# Fitting a nanobody to a Fido domain protein

How can one binder cover exposed hydrophobic side chains while satisfying the charged and polar groups around them? That is the problem posed by this largely helical site on a Fido domain-containing protein from Thermoplasmata.

Target sequence: MDEIIYPTIEEIEYYNTIAIELFRKSKHDQAKTIEQSYISQALKKMQQHSGDIYDKAAVLLNELTYIHAFESGNKRTAFLSTKQFILKNEGKFNIYDTTDNARVMIGIREKYYAQEELREWIEHGTIRTFQR

Starting nanobody: QVQLVESGGGSVQAGGSLRLSCAASGYTEDIFLMAWFRQAPGKGDERVAVIDRDGTMINYADSVKGRFTISQDNAKNTVYLQMNSLKPEDTALYYCASANPYPSPKTPINWGQGTQVTVSS

In silico complex, binder last:
């Protein structure tokens, strides 16, 4: 497939709105972009990264989780954005909701995983457990 | 342009069970998330459970973990909430929500009108 469909800044901000509205713990959580330029930088890095859609998805997941572009919901926004990117490009998103996924997302924030490990997680659903 | 209709509410004694349904109609092909919320009298909304279309994301409020189960029948565009071991604190208007993967200019979330659940001591 030569034509990859990338997310736009507007779509990623929309996924933050969804993350806040459907996963909120508190009525005080609000969908708010703190730094839109961080979103554009993440997208540029993703687009410039060589490899297939899974390699690019791993970049997006890592960047949006780490960069803190939103007031709240950064991890859920990163996850939703990455899933929709894979699905729009006719890939298979093999990460299933388990208690291990919450720990993996913490590990991403802590820079515990290499990019290749994240791509394998997205494509095949396997990843080593985050250990402190 | 998604319409959501809840059903299955009613009155039950503490310890009992109920199963709620939320049927979606209209432009349902693009729904990627569905959720249950509840609003008790005089209180704000609480998100109860959320599920995505392929089941990779399921989340529960702490107050219902282990007692409530969200599930879906994609062929019927319907999401369910199985509620076991009900407590008087679960008394609320229960309503569902849906989200599409595309930005919506007016309403990113579609809301149902709700079904009443009353749990007596």

Every complex here is a computed model, so every outcome is a prediction rather than a measurement. Residues are numbered sequentially along each chain, not by an antibody scheme. Each mutant is made from the running best and compared with it, and the residues changed are always the binder's.

## CDR1 and the CDR2 contacts

Mutant 1. Glu29 in CDR1 has no lasting contact with the target. What does serine in its place do?

Result: It scores level with the running best and is set aside. Serine makes no lasting contact either, and binder Pro108 loses its backbone hydrogen bond to target Tyr14 at no evident cost.

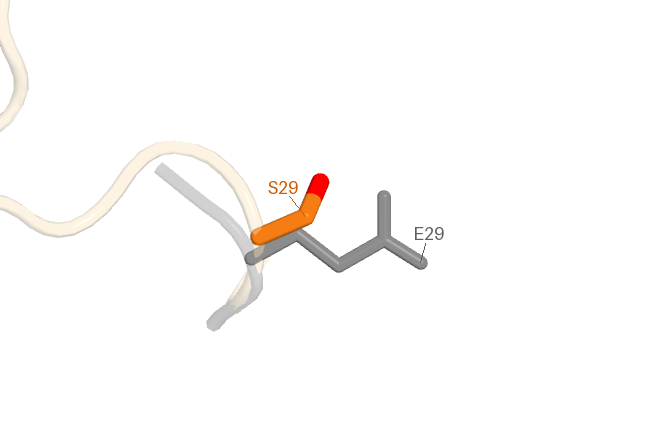
Serine in place of Glu29, with no target residue near enough to draw; close-ups show old side chains in gray, new ones in orange and target residues in blue. Throughout, dashed lines are the polar contacts of just the one model drawn; the text counts only contacts that most of the models share.

Mutant 2. Binder Asp52 and Asp54 form salt bridges with target Lys83, and binder Asn59 rests against target Phe23. What follows from glutamine in place of both aspartates and arginine in place of Asn59?

Result: The mutant scores far below the running best, with no reliable placement on the target. Removing the negative charges beside Lys83 is a likely cause, though the arginine may contribute.

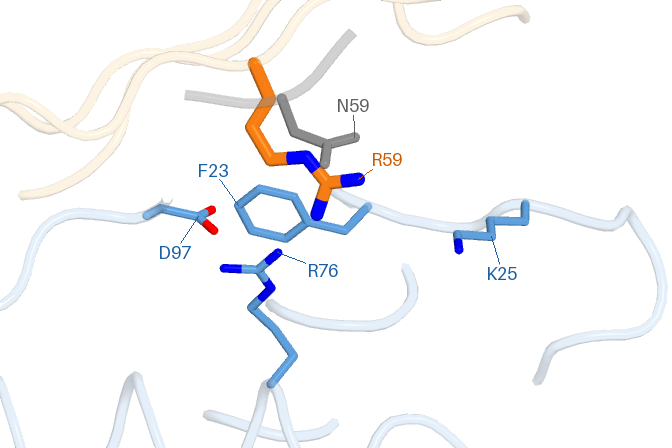
Arginine in place of Asn59, with target Phe23, Lys25, Arg76 and Asp97.

## Around target Lys83, Tyr14 and Asp97

Mutant 3. Binder Asp54 pairs with target Lys83, while the backbones of binder Asn100 and Tyr102 hydrogen-bond to target Tyr14. What about asparagine in place of Asp54, aspartate in place of Asn100 and leucine in place of Tyr102?

Result: It scores below the running best. Asp100 keeps the backbone bond, Leu102 loses touch with the target, and Asn54 offers Lys83 a neutral hydrogen bond. Either the lost charge or the lost Tyr14 bond could explain the drop.

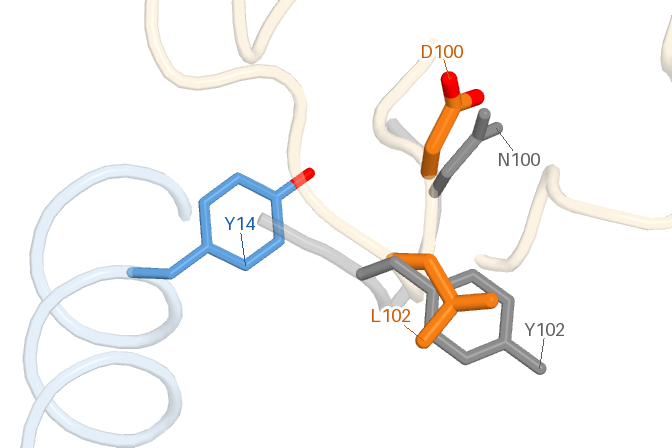
Leucine in place of Tyr102 and aspartate in place of Asn100, with target Tyr14.

Mutant 4. Binder Val50 lies against target Phe23, and the backbones of binder Ile58 and Asn100 bond to target Asp97 and Tyr14, respectively. How do glutamine in place of Val50, arginine in place of Ile58 and leucine in place of Asn100 fare?

Result: Together they score far below the running best, and the complex is too uncertain to read. Polar glutamine may suit the Phe23 ring poorly, but that change is not isolated.

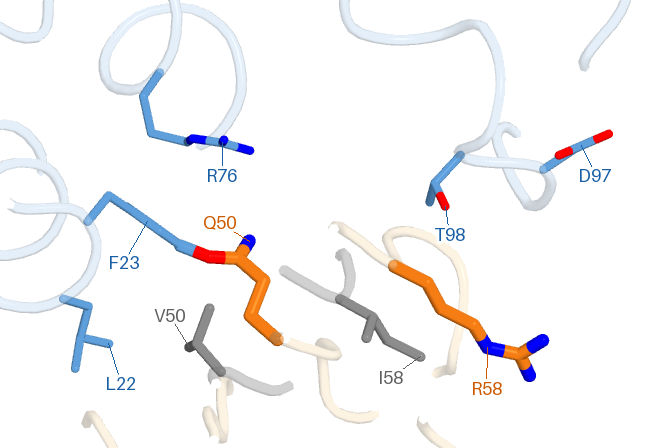
Glutamine in place of Val50 and arginine in place of Ile58, with target Leu22, Phe23 and Asp97.

Mutant 5. Binder Ala35 grazes target Leu22, while binder Pro108 meets target Tyr14 through packing and a backbone bond. What happens with histidine in place of Ala35 and aspartate in place of Pro108?

Result: No dependable complex emerges, and the pair scores far below the running best. Crowding near Leu22 or a charge against the Tyr14 ring could be responsible.

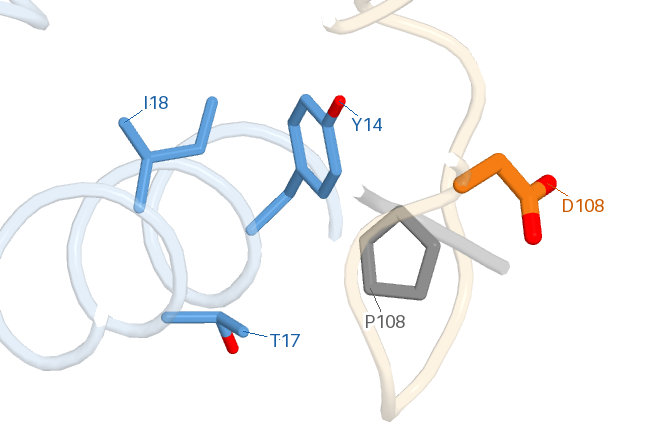
Aspartate in place of Pro108, with target Tyr14, Thr17 and Ile18.

Mutant 6. The backbones of binder Ile58 and Tyr102 bond to target Asp97 and Tyr14, respectively, and binder Pro103 covers target Glu10, Glu11 and Tyr14. What comes of tyrosine in place of Ile58, methionine in place of Tyr102 and isoleucine in place of Pro103?

Result: It scores about even, so the running best stays. Tyr58 only brushes Asp97, Ile103 disengages, and binder Pro101 loses its backbone bond to target Tyr15. New packing may compensate, with Met102 against Glu10 and Tyr14, and binder Phe32 against Tyr14.

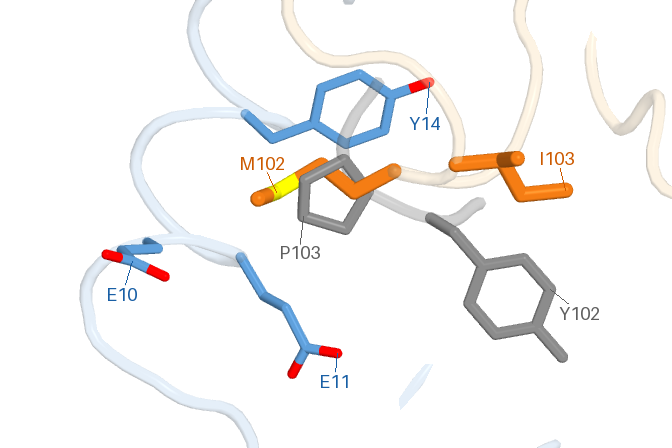
Methionine in place of Tyr102 and isoleucine in place of Pro103, with target Glu10, Glu11 and Tyr14.

Mutant 7. What does proline do in place of Asp54, a salt-bridge partner of target Lys83?

Result: This change alone scores far below the running best and leaves the binder's placement uncertain. Proline removes the charge and also constrains the backbone, which may be why it fares worse than the mutant carrying asparagine here.

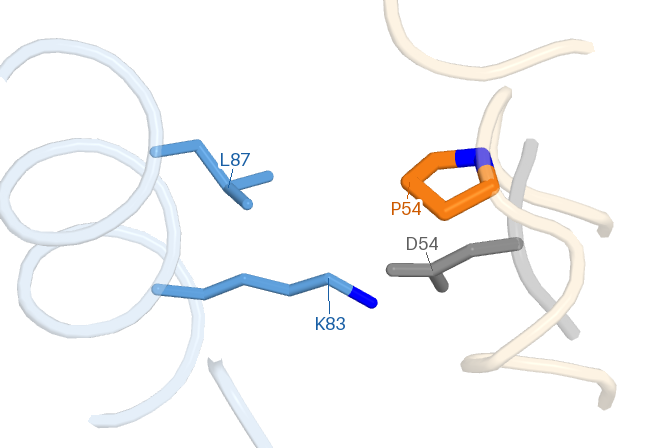
Proline in place of Asp54, with target Lys83 and Leu87.

Mutant 8. What about aspartate in place of Ile58, whose backbone bonds to target Asp97?

Result: It scores on a par with the running best and is not kept. Asp58 merely skims Asp97, suggesting that the backbone bond is dispensable.

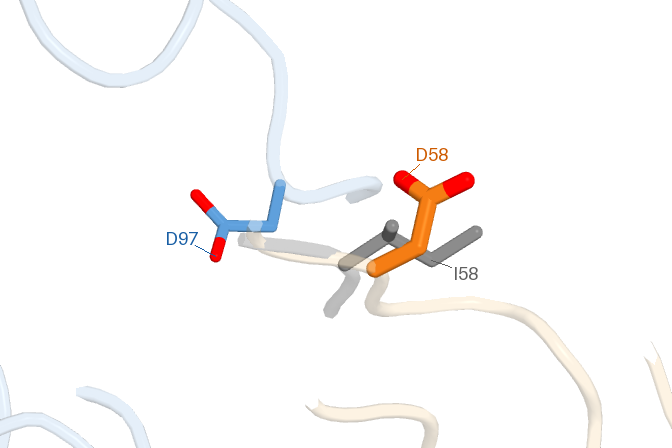
Aspartate in place of Ile58, with target Asp97.

## The hydrophobic face and its borders

Mutant 9. Binder Pro103 covers target Glu10, Glu11 and Tyr14, and binder Pro108 also meets that tyrosine. How do valine in place of Pro103 and tryptophan in place of Pro108 fare?

Result: They score far below the running best, without a trustworthy complex. Since position 103 accepts isoleucine in mutant 6, suspicion falls on the bulky tryptophan, though it is not tested alone.

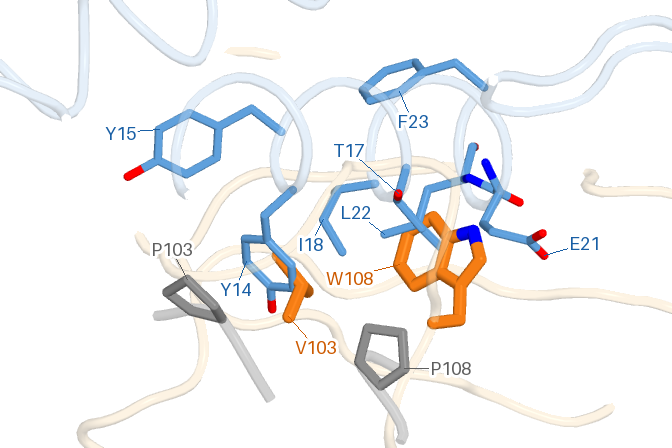
Tryptophan in place of Pro108 and valine in place of Pro103, overlaid on the earlier pose, with target Tyr14, Thr17 and Ile18.

Mutant 10. Binder Phe32 sits against target Tyr15 and Gln84. What does methionine in its place do?

Result: The two designs score alike, and phenylalanine stays. Met32 keeps both partners and reaches target Ile18, so an aromatic ring seems unnecessary here.

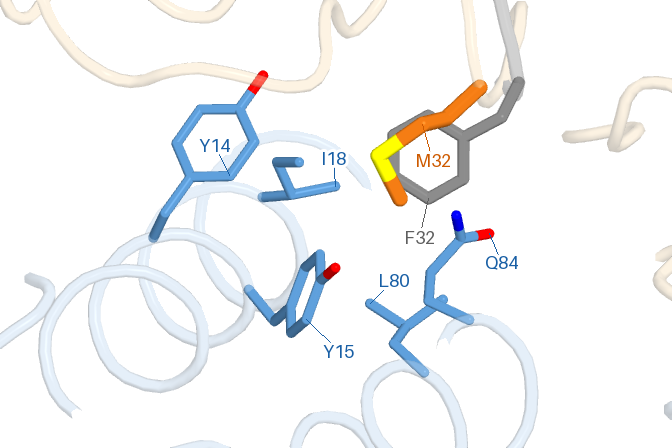
Methionine in place of Phe32, with target Tyr15, Ile18 and Gln84.

Mutant 11. Binder Asp52 pairs with target Lys83, and binder Met57 nestles against target Phe23, Phe79 and Leu80. What follows from methionine in place of Asp52 and valine in place of Met57?

Result: The mutant scores below the running best. Met52 touches Lys83 without pairing its charge, while Val57 leaves the hydrophobic cluster and only grazes target Asp97. Backbone bonds from binder Thr56 to Asp97 and binder Pro101 to target Tyr15 also disappear. Either change could account for the decline.

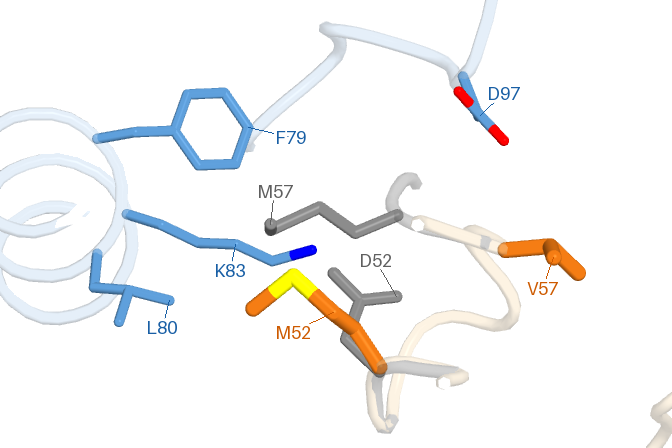
Valine in place of Met57 and methionine in place of Asp52, the old binder overlaid on the new pose, with target Phe79, Leu80, Lys83 and Asp97.

Mutant 12. Binder Met57 contacts that same cluster, and binder Pro103 covers target Glu10, Glu11 and Tyr14. What happens with isoleucine in place of each?

Result: This pair scores above the running best and replaces it. Ile57 contacts target Phe23, Phe79 and Asp97, while Ile103 finds no steady partner. Binder Pro101 trades its bond to target Tyr15 for packing. Isoleucine may reach the aromatic rings with less flexibility than methionine, but neither change can take sole credit.

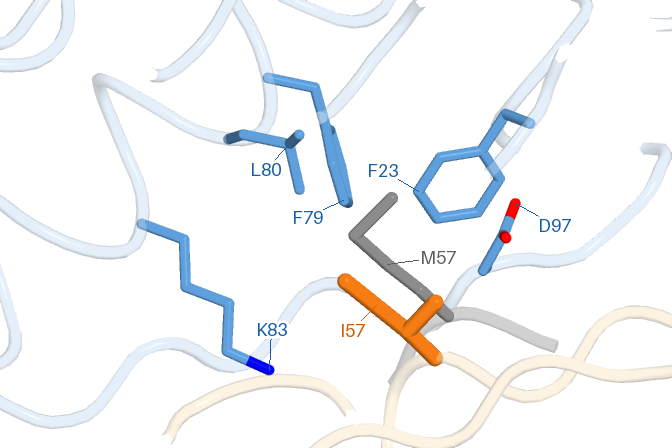
Isoleucine in place of Met57, with target Phe23, Phe79, Leu80 and Asp97.

Mutant 13. Binder Phe32 now touches target Tyr15, Ile18 and Gln84, and binder Leu33 touches target Leu22 and Phe23. What about valine in place of Phe32 and aspartate in place of Leu33?

Result: It scores far below the running best, with no credible placement. Burying a charge against nonpolar residues is probably costly, and the smaller valine may leave a gap.

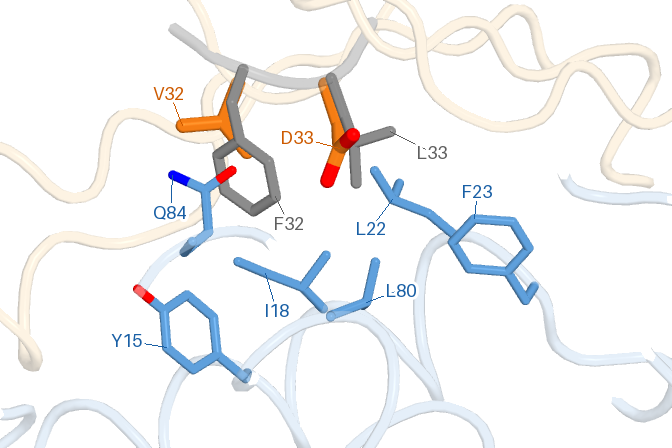
Aspartate in place of Leu33 and valine in place of Phe32, overlaid on the earlier pose, with target Tyr15, Leu22, Phe23 and Gln84.

Mutant 14. Binder Thr56 hydrogen-bonds to target Lys83, leans on target Tyr96 and pairs backbones with target Asp97. Binder Ser104 brushes target Tyr14. How do leucine in place of Thr56 and tyrosine in place of Ser104 fare?

Result: The combination scores far below the running best, and its geometry is unresolved. Leucine has no hydroxyl to offer Lys83, and tyrosine may crowd CDR3; either could matter.

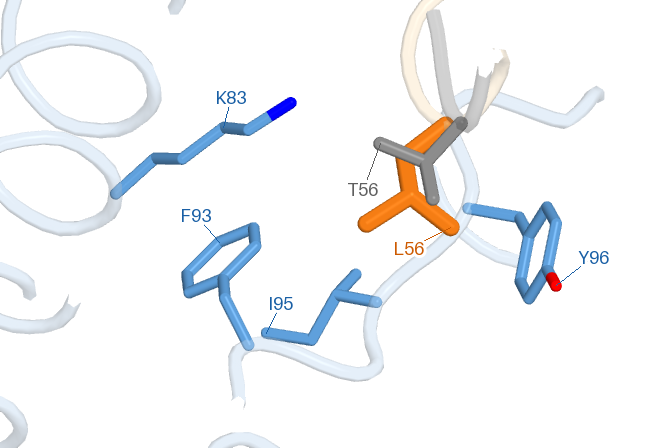
Leucine in place of Thr56, with target Lys83, Phe93, Ile95 and Tyr96.

## CDR3 along the helices

Mutant 15. Binder Pro101 rests on target Tyr14 and Tyr15. What does serine in its place do?

Result: Serine scores above the running best and is carried forward. It hydrogen-bonds to target Gln84, suggesting that a small polar residue suits this spot, perhaps helped by a freer backbone.

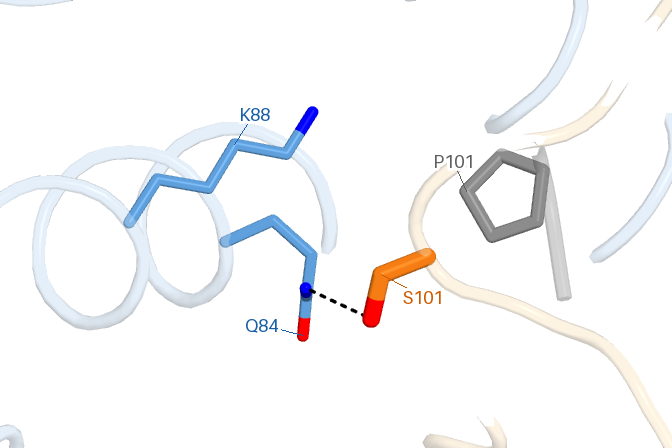
Serine in place of Pro101, the old binder overlaid on the new pose, with target Gln84 and Lys88.

Mutant 16. Target Tyr14 bonds to the backbone of binder Asn100 and now touches binder Ile103, while binder Ser104 has no steady partner. What comes of glycine in place of both Asn100 and Ser104, with proline in place of Ile103?

Result: The trio scores above the running best and is kept. Gly100 retains the backbone bond, the restored Pro103 covers target Glu10 and Tyr14, and Gly104 stays unengaged. Binder Ser101 gains a backbone bond to target Lys88, and binder Phe32 exchanges target Ile18 for Lys83. The glycines may let the loop settle, though the individual effects cannot be separated.

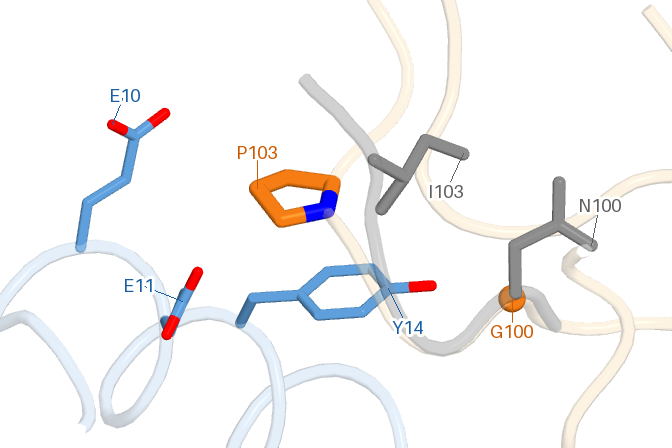
Proline in place of Ile103 and glycine in place of Asn100, with target Glu10, Glu11 and Tyr14.

Mutant 17. Binder Ile109 lies against target Glu21 and Leu22. What about leucine in its place?

Result: It scores about the same and is not adopted. Leucine keeps both partners, as its similar size would suggest, although target Tyr14 loses its bond to binder Tyr102 and its packing with binder Pro108.

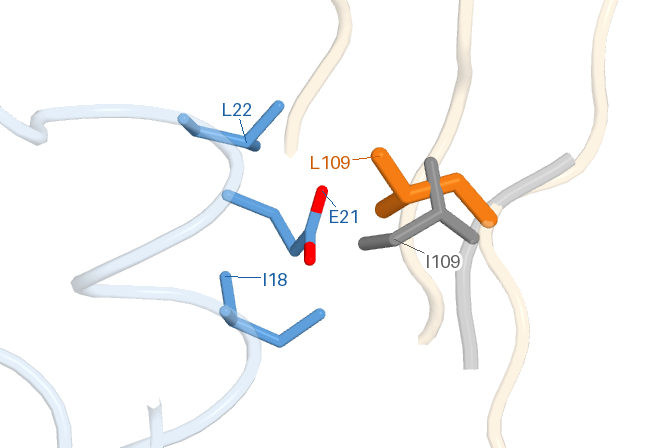
Leucine in place of Ile109, with target Ile18, Glu21 and Leu22.

## The whole interface

The overall best is mutant 16, which scores far above the start and has a confidently predicted interface. It carries isoleucine in place of Met57, serine in place of Pro101, and glycine in place of Asn100 and Ser104.

Final sequence: QVQLVESGGGSVQAGGSLRLSCAASGYTEDIFLMAWFRQAPGKGDERVAVIDRDGTIINYADSVKGRFTISQDNAKNTVYLQMNSLKPEDTALYYCASAGSYPGPKTPINWGQGTQVTVSS

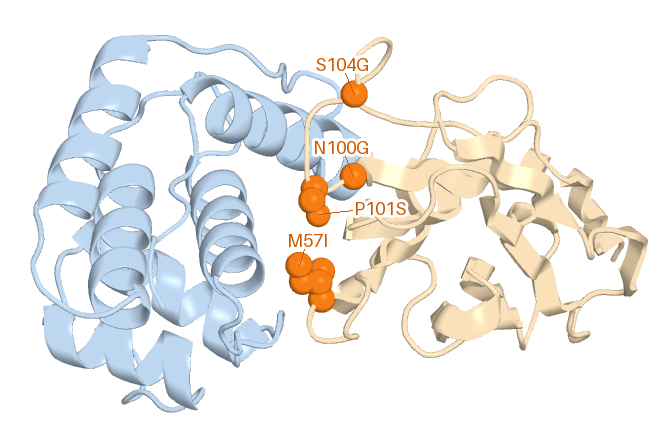
The final complex, with the target pale blue, the binder pale orange and side chains that differ from the start as orange spheres.

The predictions favor a hydrophobic center, with binder Leu33, Phe37, Val50, Ile57 and Ile109 covering target Leu22, Phe23 and Phe79, and a sizable nonpolar residue at binder position 32. Around target Lys83 they favor acidic side chains at binder positions 52 and 54 and a hydroxyl at 56. In CDR3 they favor serine at 101 for target Gln84, with glycines at 100 and 104 and prolines at 103 and 108 in a loop that holds target Tyr14.

Binder positions 29 and 58 look tolerant. The predictions argue against proline at 54 and, less certainly because the changes come in groups, against neutralizing the partners of Lys83, putting polar groups at 33 or 50, or placing charge or bulk at 108.